Scientist: The target is a MarR family DNA-binding transcriptional regulator from Sanguibacter: MTPAPPTPSEAVEREAIMRQLVAAQHVWETTITPRMIGQLLTFPLTIQQLKVLAILVTDPRGNTAQGLATAIGVSLATMSGILDRLGNQGMLTRTEDPNDHRVRRVVATPQGRETVQRLFTTKPEMDRMPLDRMALDDVRALLQGVQAMVRAMGDDPTPPGTLPDDAPAG

The starting design is a 70-residue minibinder: SKEEIKEELKELEYYIEEFLAKYSFVKKLLKEKGGKFSKKFQKFLQLNADAYKFMAELWTIKYNGVKKRL

Where does it sit?

Colleague: The binder's first helix lies against target Met36 and the stretch from Lys123 to Glu125. Its second helix runs along a largely hydrophobic surface that includes target Ile37, Leu40, Ile47, Leu119 and Phe120. All structures and changes in binding here are predictions, not measurements.

Scientist: Comment on whether Phe19Ser+Ser38Gln in the binder favours or disfavours binding.

Colleague: It is predicted to disfavour it. Phe19, in the first helix, rests against target Met36, Lys123 and Pro124. Serine loses these contacts, and the binder shifts. Loop position 38 makes no lasting contact either way, so the missing ring is the likelier cause. The starting design remains the current lead.

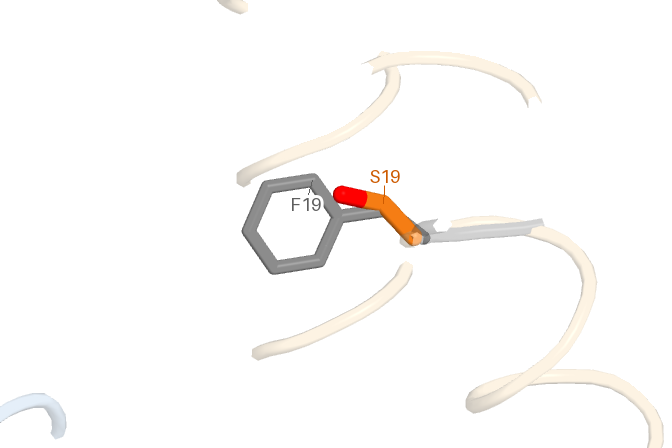
Phe19Ser, with the old side chain gray and the new orange; target residues, blue in close-ups, are too distant to appear here. In every panel, a dashed line is a polar contact in that particular model; the discussion ignores those that don't recur across predictions.

Scientist: What's Tyr15Ala likely to do to binding?

Colleague: Likely diminish it. Tyr15, a turn before Phe19, covers target Lys123 and Pro124. With alanine there is no reliable placement of the binder, perhaps because a methyl group cannot replace that broad surface.

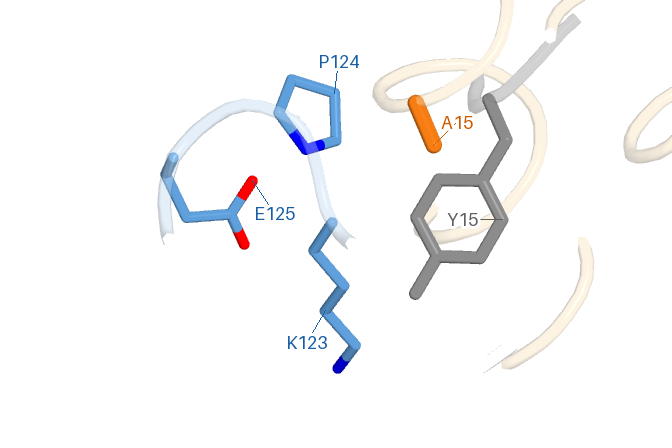
Tyr15Ala beside target Lys123, Pro124 and Glu125.

Scientist: Does Tyr52Asn weaken binding?

Colleague: No, it is predicted to strengthen it, and this design becomes the current lead. In the second helix, Tyr52 touches target Met36 and hydrogen-bonds to target Asp127. Asparagine keeps only the Met36 contact, and the binder moves. A smaller residue may let the helix settle better, though the contacts alone don't explain the gain.

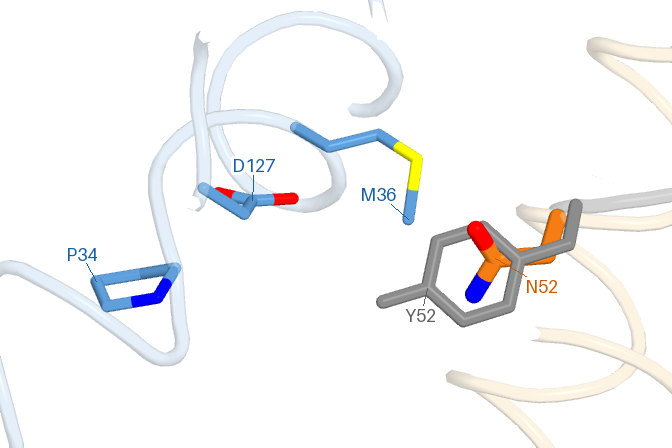
Tyr52Asn with target Pro34, Met36 and Asp127.

Scientist: How does Tyr15His+Phe54Met change affinity?

Colleague: Probably lowers it greatly. His15 still meets target Lys123 and Pro124. Phe54, in the second helix, fills a pocket of target Leu40, Ile47, Leu50 and Lys51, where methionine reaches only Ile47. Binder Trp59 also loses its hydrogen bond to the target backbone. The emptier pocket is suspect, but either mutation could contribute.

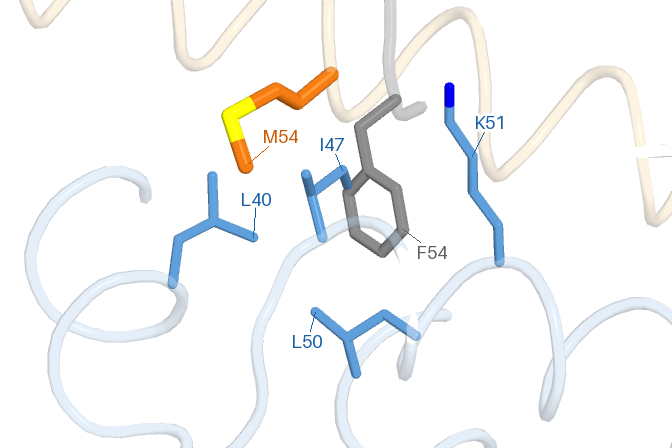
Phe54Met among target Leu40, Ile47, Leu50 and Lys51.

Scientist: Does Phe19Leu favour or disfavour binding?

Colleague: It strongly disfavours it in the prediction. Leucine keeps target Met36 and Pro124 but loses Lys123, and binder Met55 and Leu58 lose contacts too. Being hydrophobic seems insufficient here; the shape of the ring probably matters.

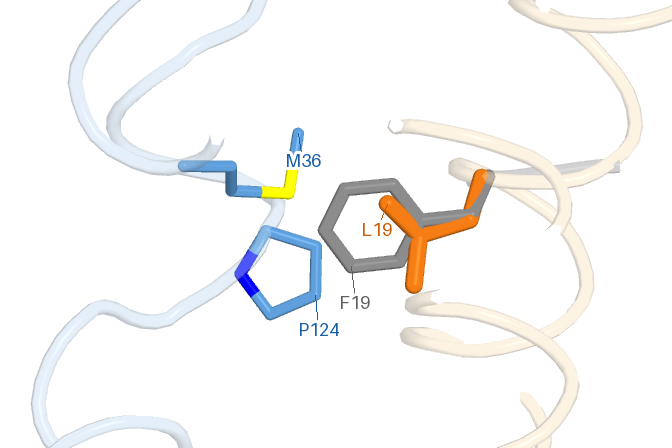
Phe19Leu with target Met36 and Pro124.

Scientist: What's Tyr15Trp likely to do?

Colleague: Likely diminish binding a great deal. Tryptophan retains target Lys123 and Pro124 and adds Asp127, but the binder shifts. Its Phe19, Leu47 and Met55 lose hydrophobic contacts, and its Glu32 nears the like charge of target Asp155. The larger ring may push the rest out of register.

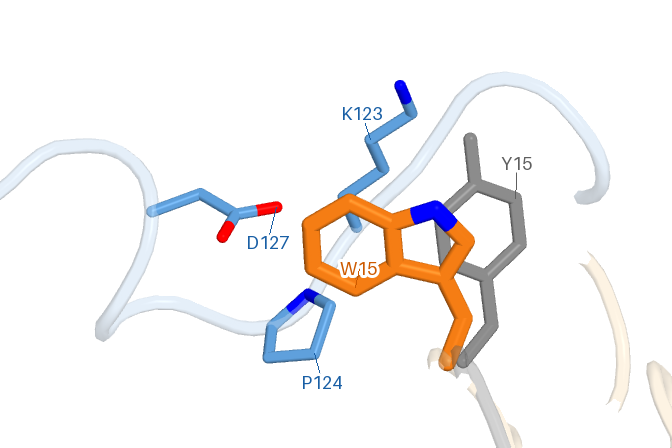
Tyr15Trp with target Lys123, Pro124 and Asp127.

Scientist: Does Leu47Lys+Lys62Trp weaken binding?

Colleague: Yes, it is predicted to, severely. Both sit in the second helix. Trp62 keeps the contact with target Phe120 and adds Val57 and Thr58, while Lys47 gives up leucine's hold on target Ile37. A charge probably suits that greasy spot poorly, though the two effects aren't separated.

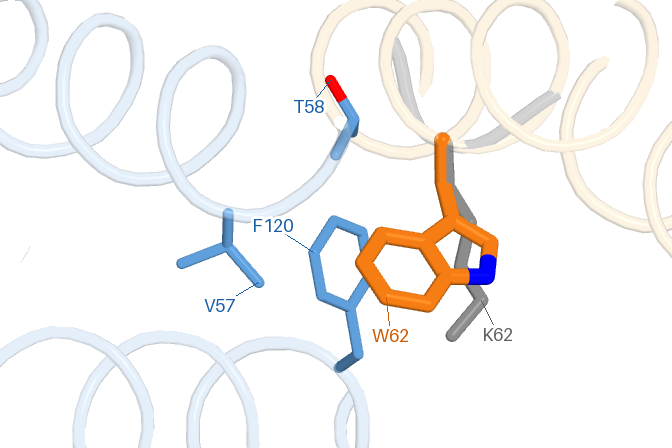
Lys62Trp with target Val57, Thr58 and Phe120.

Scientist: How does Lys36Tyr+Ile61Pro change affinity?

Colleague: Probably lowers it sharply, leaving no dependable bound arrangement. Binder Lys36, ending the first helix, has no lasting contact in the current lead, whereas Ile61 leans on target Lys51, Ala54 and Ile55. Proline lacks a backbone NH and plausibly disrupts the second helix there.

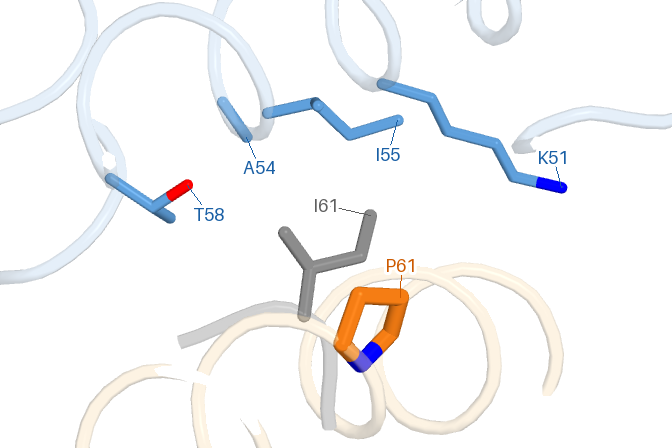
Ile61Pro, overlaid on the earlier pose, with target Lys51, Ala54, Ile55 and Thr58.

Scientist: Comment on whether Gly35Ile favours binding.

Colleague: It is predicted to disfavour it heavily. Gly35, late in the first helix, makes no regular contact. Isoleucine reaches target Ala141, Gln144 and Gly145, but the binder repositions and its Met55 leaves target Leu40. The new contacts may come at the expense of the original fit.

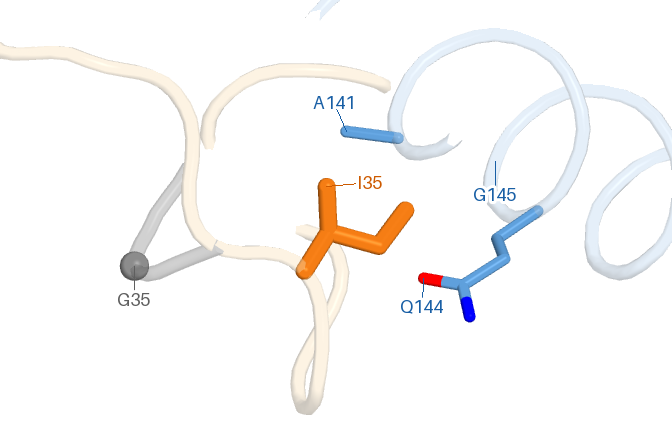
Gly35Ile with target Ala141, Gln144 and Gly145.

Scientist: What's Glu18Lys+Trp59Phe likely to do to binding?

Colleague: Likely diminish it greatly. Position 18, in the first helix, touches target Pro124 with either charge. Trp59 lies against target Phe120 and Lys123 and hydrogen-bonds to the Thr122 backbone. Phenylalanine has no ring NH to donate and keeps only Phe120, and the binder shifts. The charge reversal may share the blame.

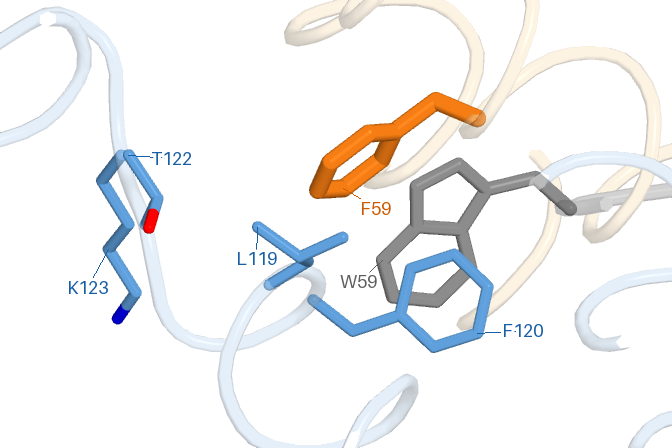
Trp59Phe with target Leu119, Phe120, Thr122 and Lys123.

Scientist: Does Glu18Lys+Phe19Tyr weaken binding?

Colleague: Yes, a large loss is expected. Both positions still touch target Pro124. Tyr19 gains a hydrogen bond to the target Thr122 backbone but loses Met36 and Lys123, while binder Trp59 loses its own bond to Thr122. The hydroxyl may compete for that backbone, although Lys18 again clouds the cause.

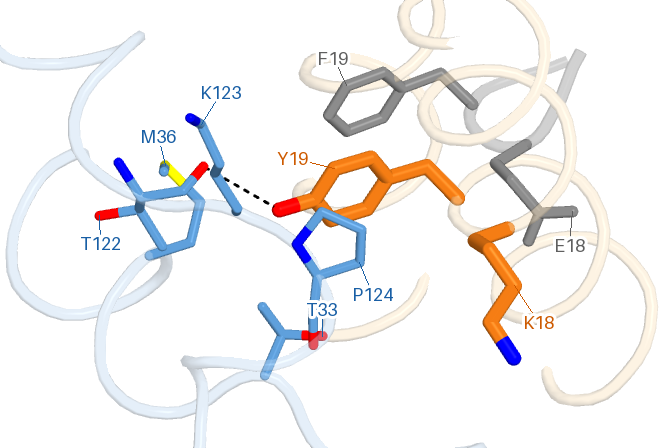
Glu18Lys+Phe19Tyr with target Met36, Thr122, Lys123 and Pro124.

Scientist: How does Phe44Leu+Gly65Asn change affinity?

Colleague: Probably lowers it. Phe44, early in the second helix, touches target Thr33, and leucine no longer does. At the far end, Asn65 rests on target Thr58, which glycine only grazes. That gain may not repay the lost ring.

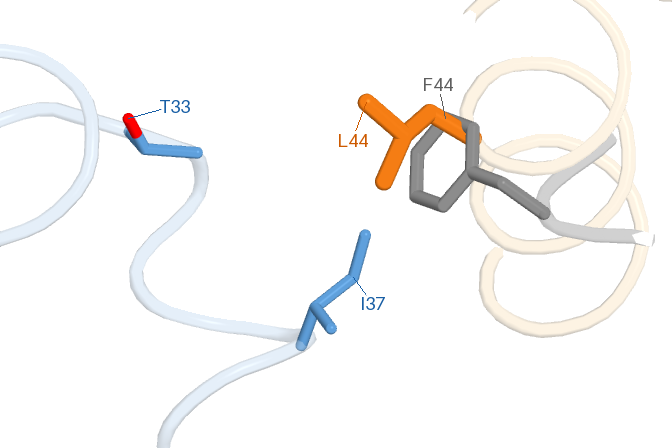
Phe44Leu near target Thr33 and Ile37.

Scientist: Does Tyr15Arg+Leu58Phe favour or disfavour binding?

Colleague: It is predicted to disfavour it strongly, with no convincing placement of the binder. Arginine brings a positive charge to where tyrosine meets target Lys123. Phenylalanine may crowd the spot where Leu58, in the second helix, meets target Leu119 and Phe120. Either could be responsible.

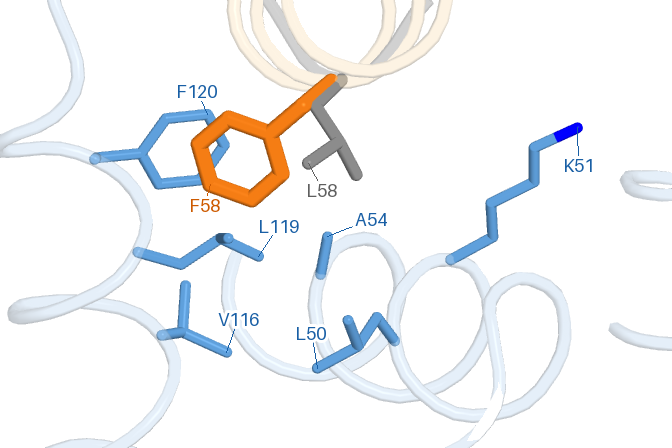
Leu58Phe, overlaid on the earlier pose, with target Lys51, Leu119 and Phe120.

Scientist: What's Phe19Gln+Asn52Leu likely to do?

Colleague: Likely diminish binding drastically, and the binder's position becomes uncertain. Both original residues touch target Met36. A polar replacement for the Phe19 ring fits the earlier losses there, so this says little about leucine at 52.

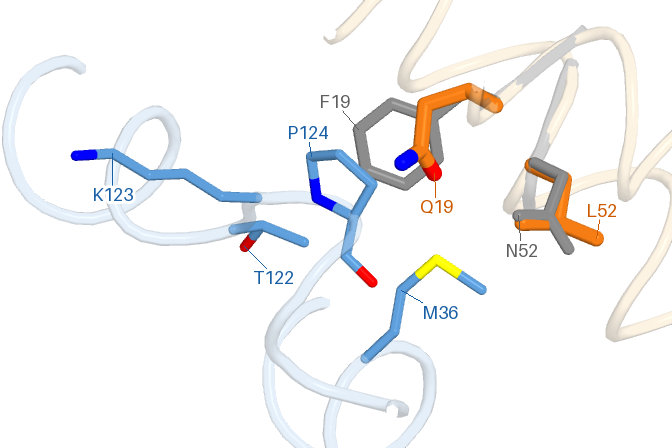
Phe19Gln+Asn52Leu, overlaid on the earlier pose, with target Met36, Lys123 and Pro124.

Scientist: Does Trp59Met weaken binding?

Colleague: Yes, according to the prediction. Methionine keeps target Phe120 but loses Lys123 and the Thr122 backbone bond. With no other mutation present, this suggests that tryptophan's broad ring and hydrogen bond donor are useful in themselves.

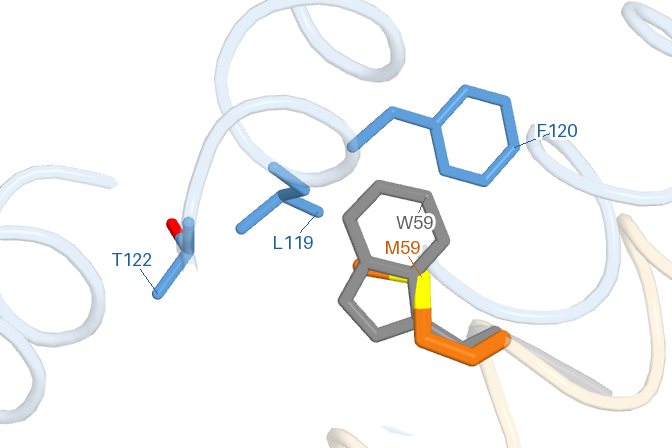
Trp59Met with target Leu119, Phe120 and Thr122.

Scientist: How does Phe19Leu+Lys22Val change affinity?

Colleague: Probably lowers it steeply, and no trustworthy complex emerges. Leu19 is already costly alone. In the current lead, Lys22, a turn further along, hydrogen-bonds to the target Pro124 backbone, which valine's side chain cannot do.

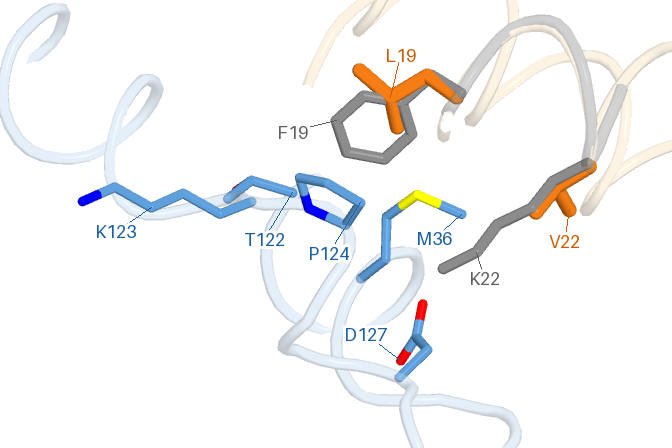
Phe19Leu+Lys22Val, overlaid on the earlier pose, with target Met36, Lys123 and Pro124.

Scientist: Comment on whether Lys6Glu+Leu58Met favours or disfavours binding.

Colleague: It is predicted to favour it, and both mutations join Asn52 in the current lead. Met58 keeps target Leu119 and Phe120 and also reaches Lys51. The binder shifts, and its Met55 picks up target Leu119. Methionine's flexible chain may suit this hollow. Position 6, early in the first helix, stays off the target, but an indirect contribution remains possible.

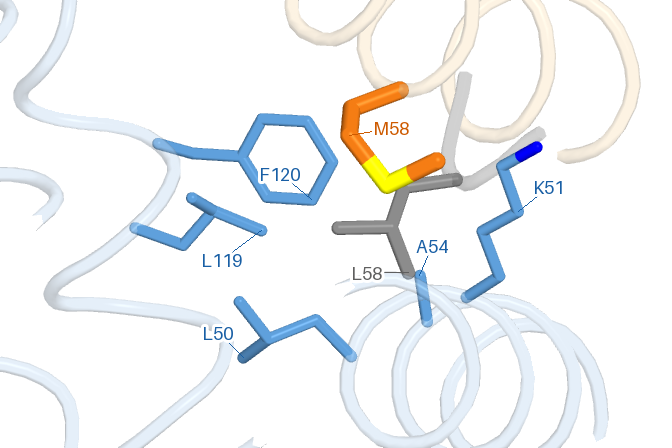
Leu58Met with target Lys51, Leu119 and Phe120.

Scientist: What's Tyr15Glu likely to do to binding?

Colleague: Likely diminish it greatly, leaving the binder without a well-defined position. Glutamate removes the ring from target Lys123 and Pro124 and puts a negative charge near target Glu125. Since histidine and tryptophan designs also fare poorly, tyrosine's particular fit seems to matter.

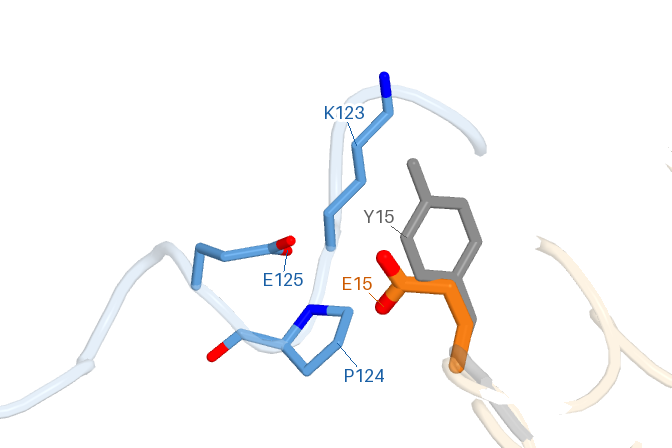
Tyr15Glu, overlaid on the earlier pose, with target Lys123, Pro124 and Glu125.

Scientist: Does Val26Asn+Phe37Leu weaken binding?

Colleague: No, it is predicted to strengthen it, making this the current lead. Position 26, in the first helix, has no stable target contact before or after. In the loop, Phe37 rests on target Met153, which leucine only brushes. The contacts don't explain the gain or show which mutation provides it.

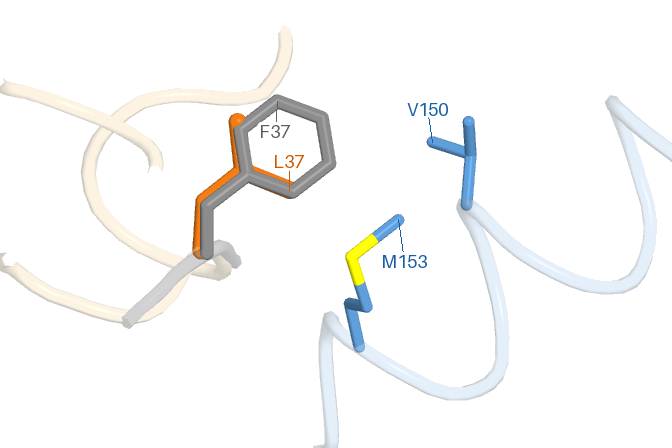
Phe37Leu with target Val150 and Met153.

Scientist: Which design is best overall?

Colleague: That last one, carrying Lys6Glu+Val26Asn+Phe37Leu+Tyr52Asn+Leu58Met. Its interface is confidently modelled, and its predicted binding is far better than the starting design's. Its sequence is: SKEEIEEELKELEYYIEEFLAKYSFNKKLLKEKGGKLSKKFQKFLQLNADANKFMAEMWTIKYNGVKKRL

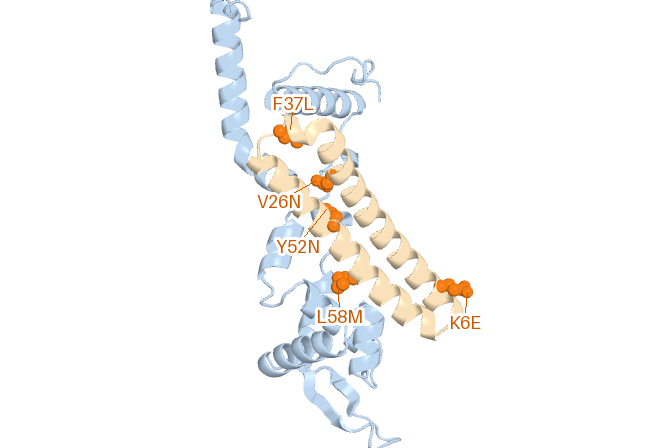
The final complex, with the target pale blue, the binder pale orange and the side chains that differ from the start as orange spheres.

Scientist: So what does this target want from a binder?

Colleague: The predictions favour a closely fitted set of rings around target Thr122 to Pro124: tyrosine at binder position 15, phenylalanine at 19, and tryptophan at 59 to bond with the backbone. Along the second helix they favour hydrophobic side chains, with Phe44 near target Pro34, Leu47 on Ile37, Phe54 among Leu40, Ile47 and Leu50, Met55 and Met58 by Leu119, and Ile61 on Ala54 and Ile55. That evidence comes largely from paired mutations and modelled contacts. At 52, asparagine is preferred to tyrosine.

Polar links persist from binder Tyr14 to target Glu125 and from binder Glu57 to target Lys51, though neither is tested by mutation. The predictions argue against replacing the rings at 15, 19 and 59, even with similar residues, and more tentatively against charge at 47 or proline in the second helix. They also discourage extra bulk, such as Trp15 or Ile35, that wins new contacts while displacing the existing ones.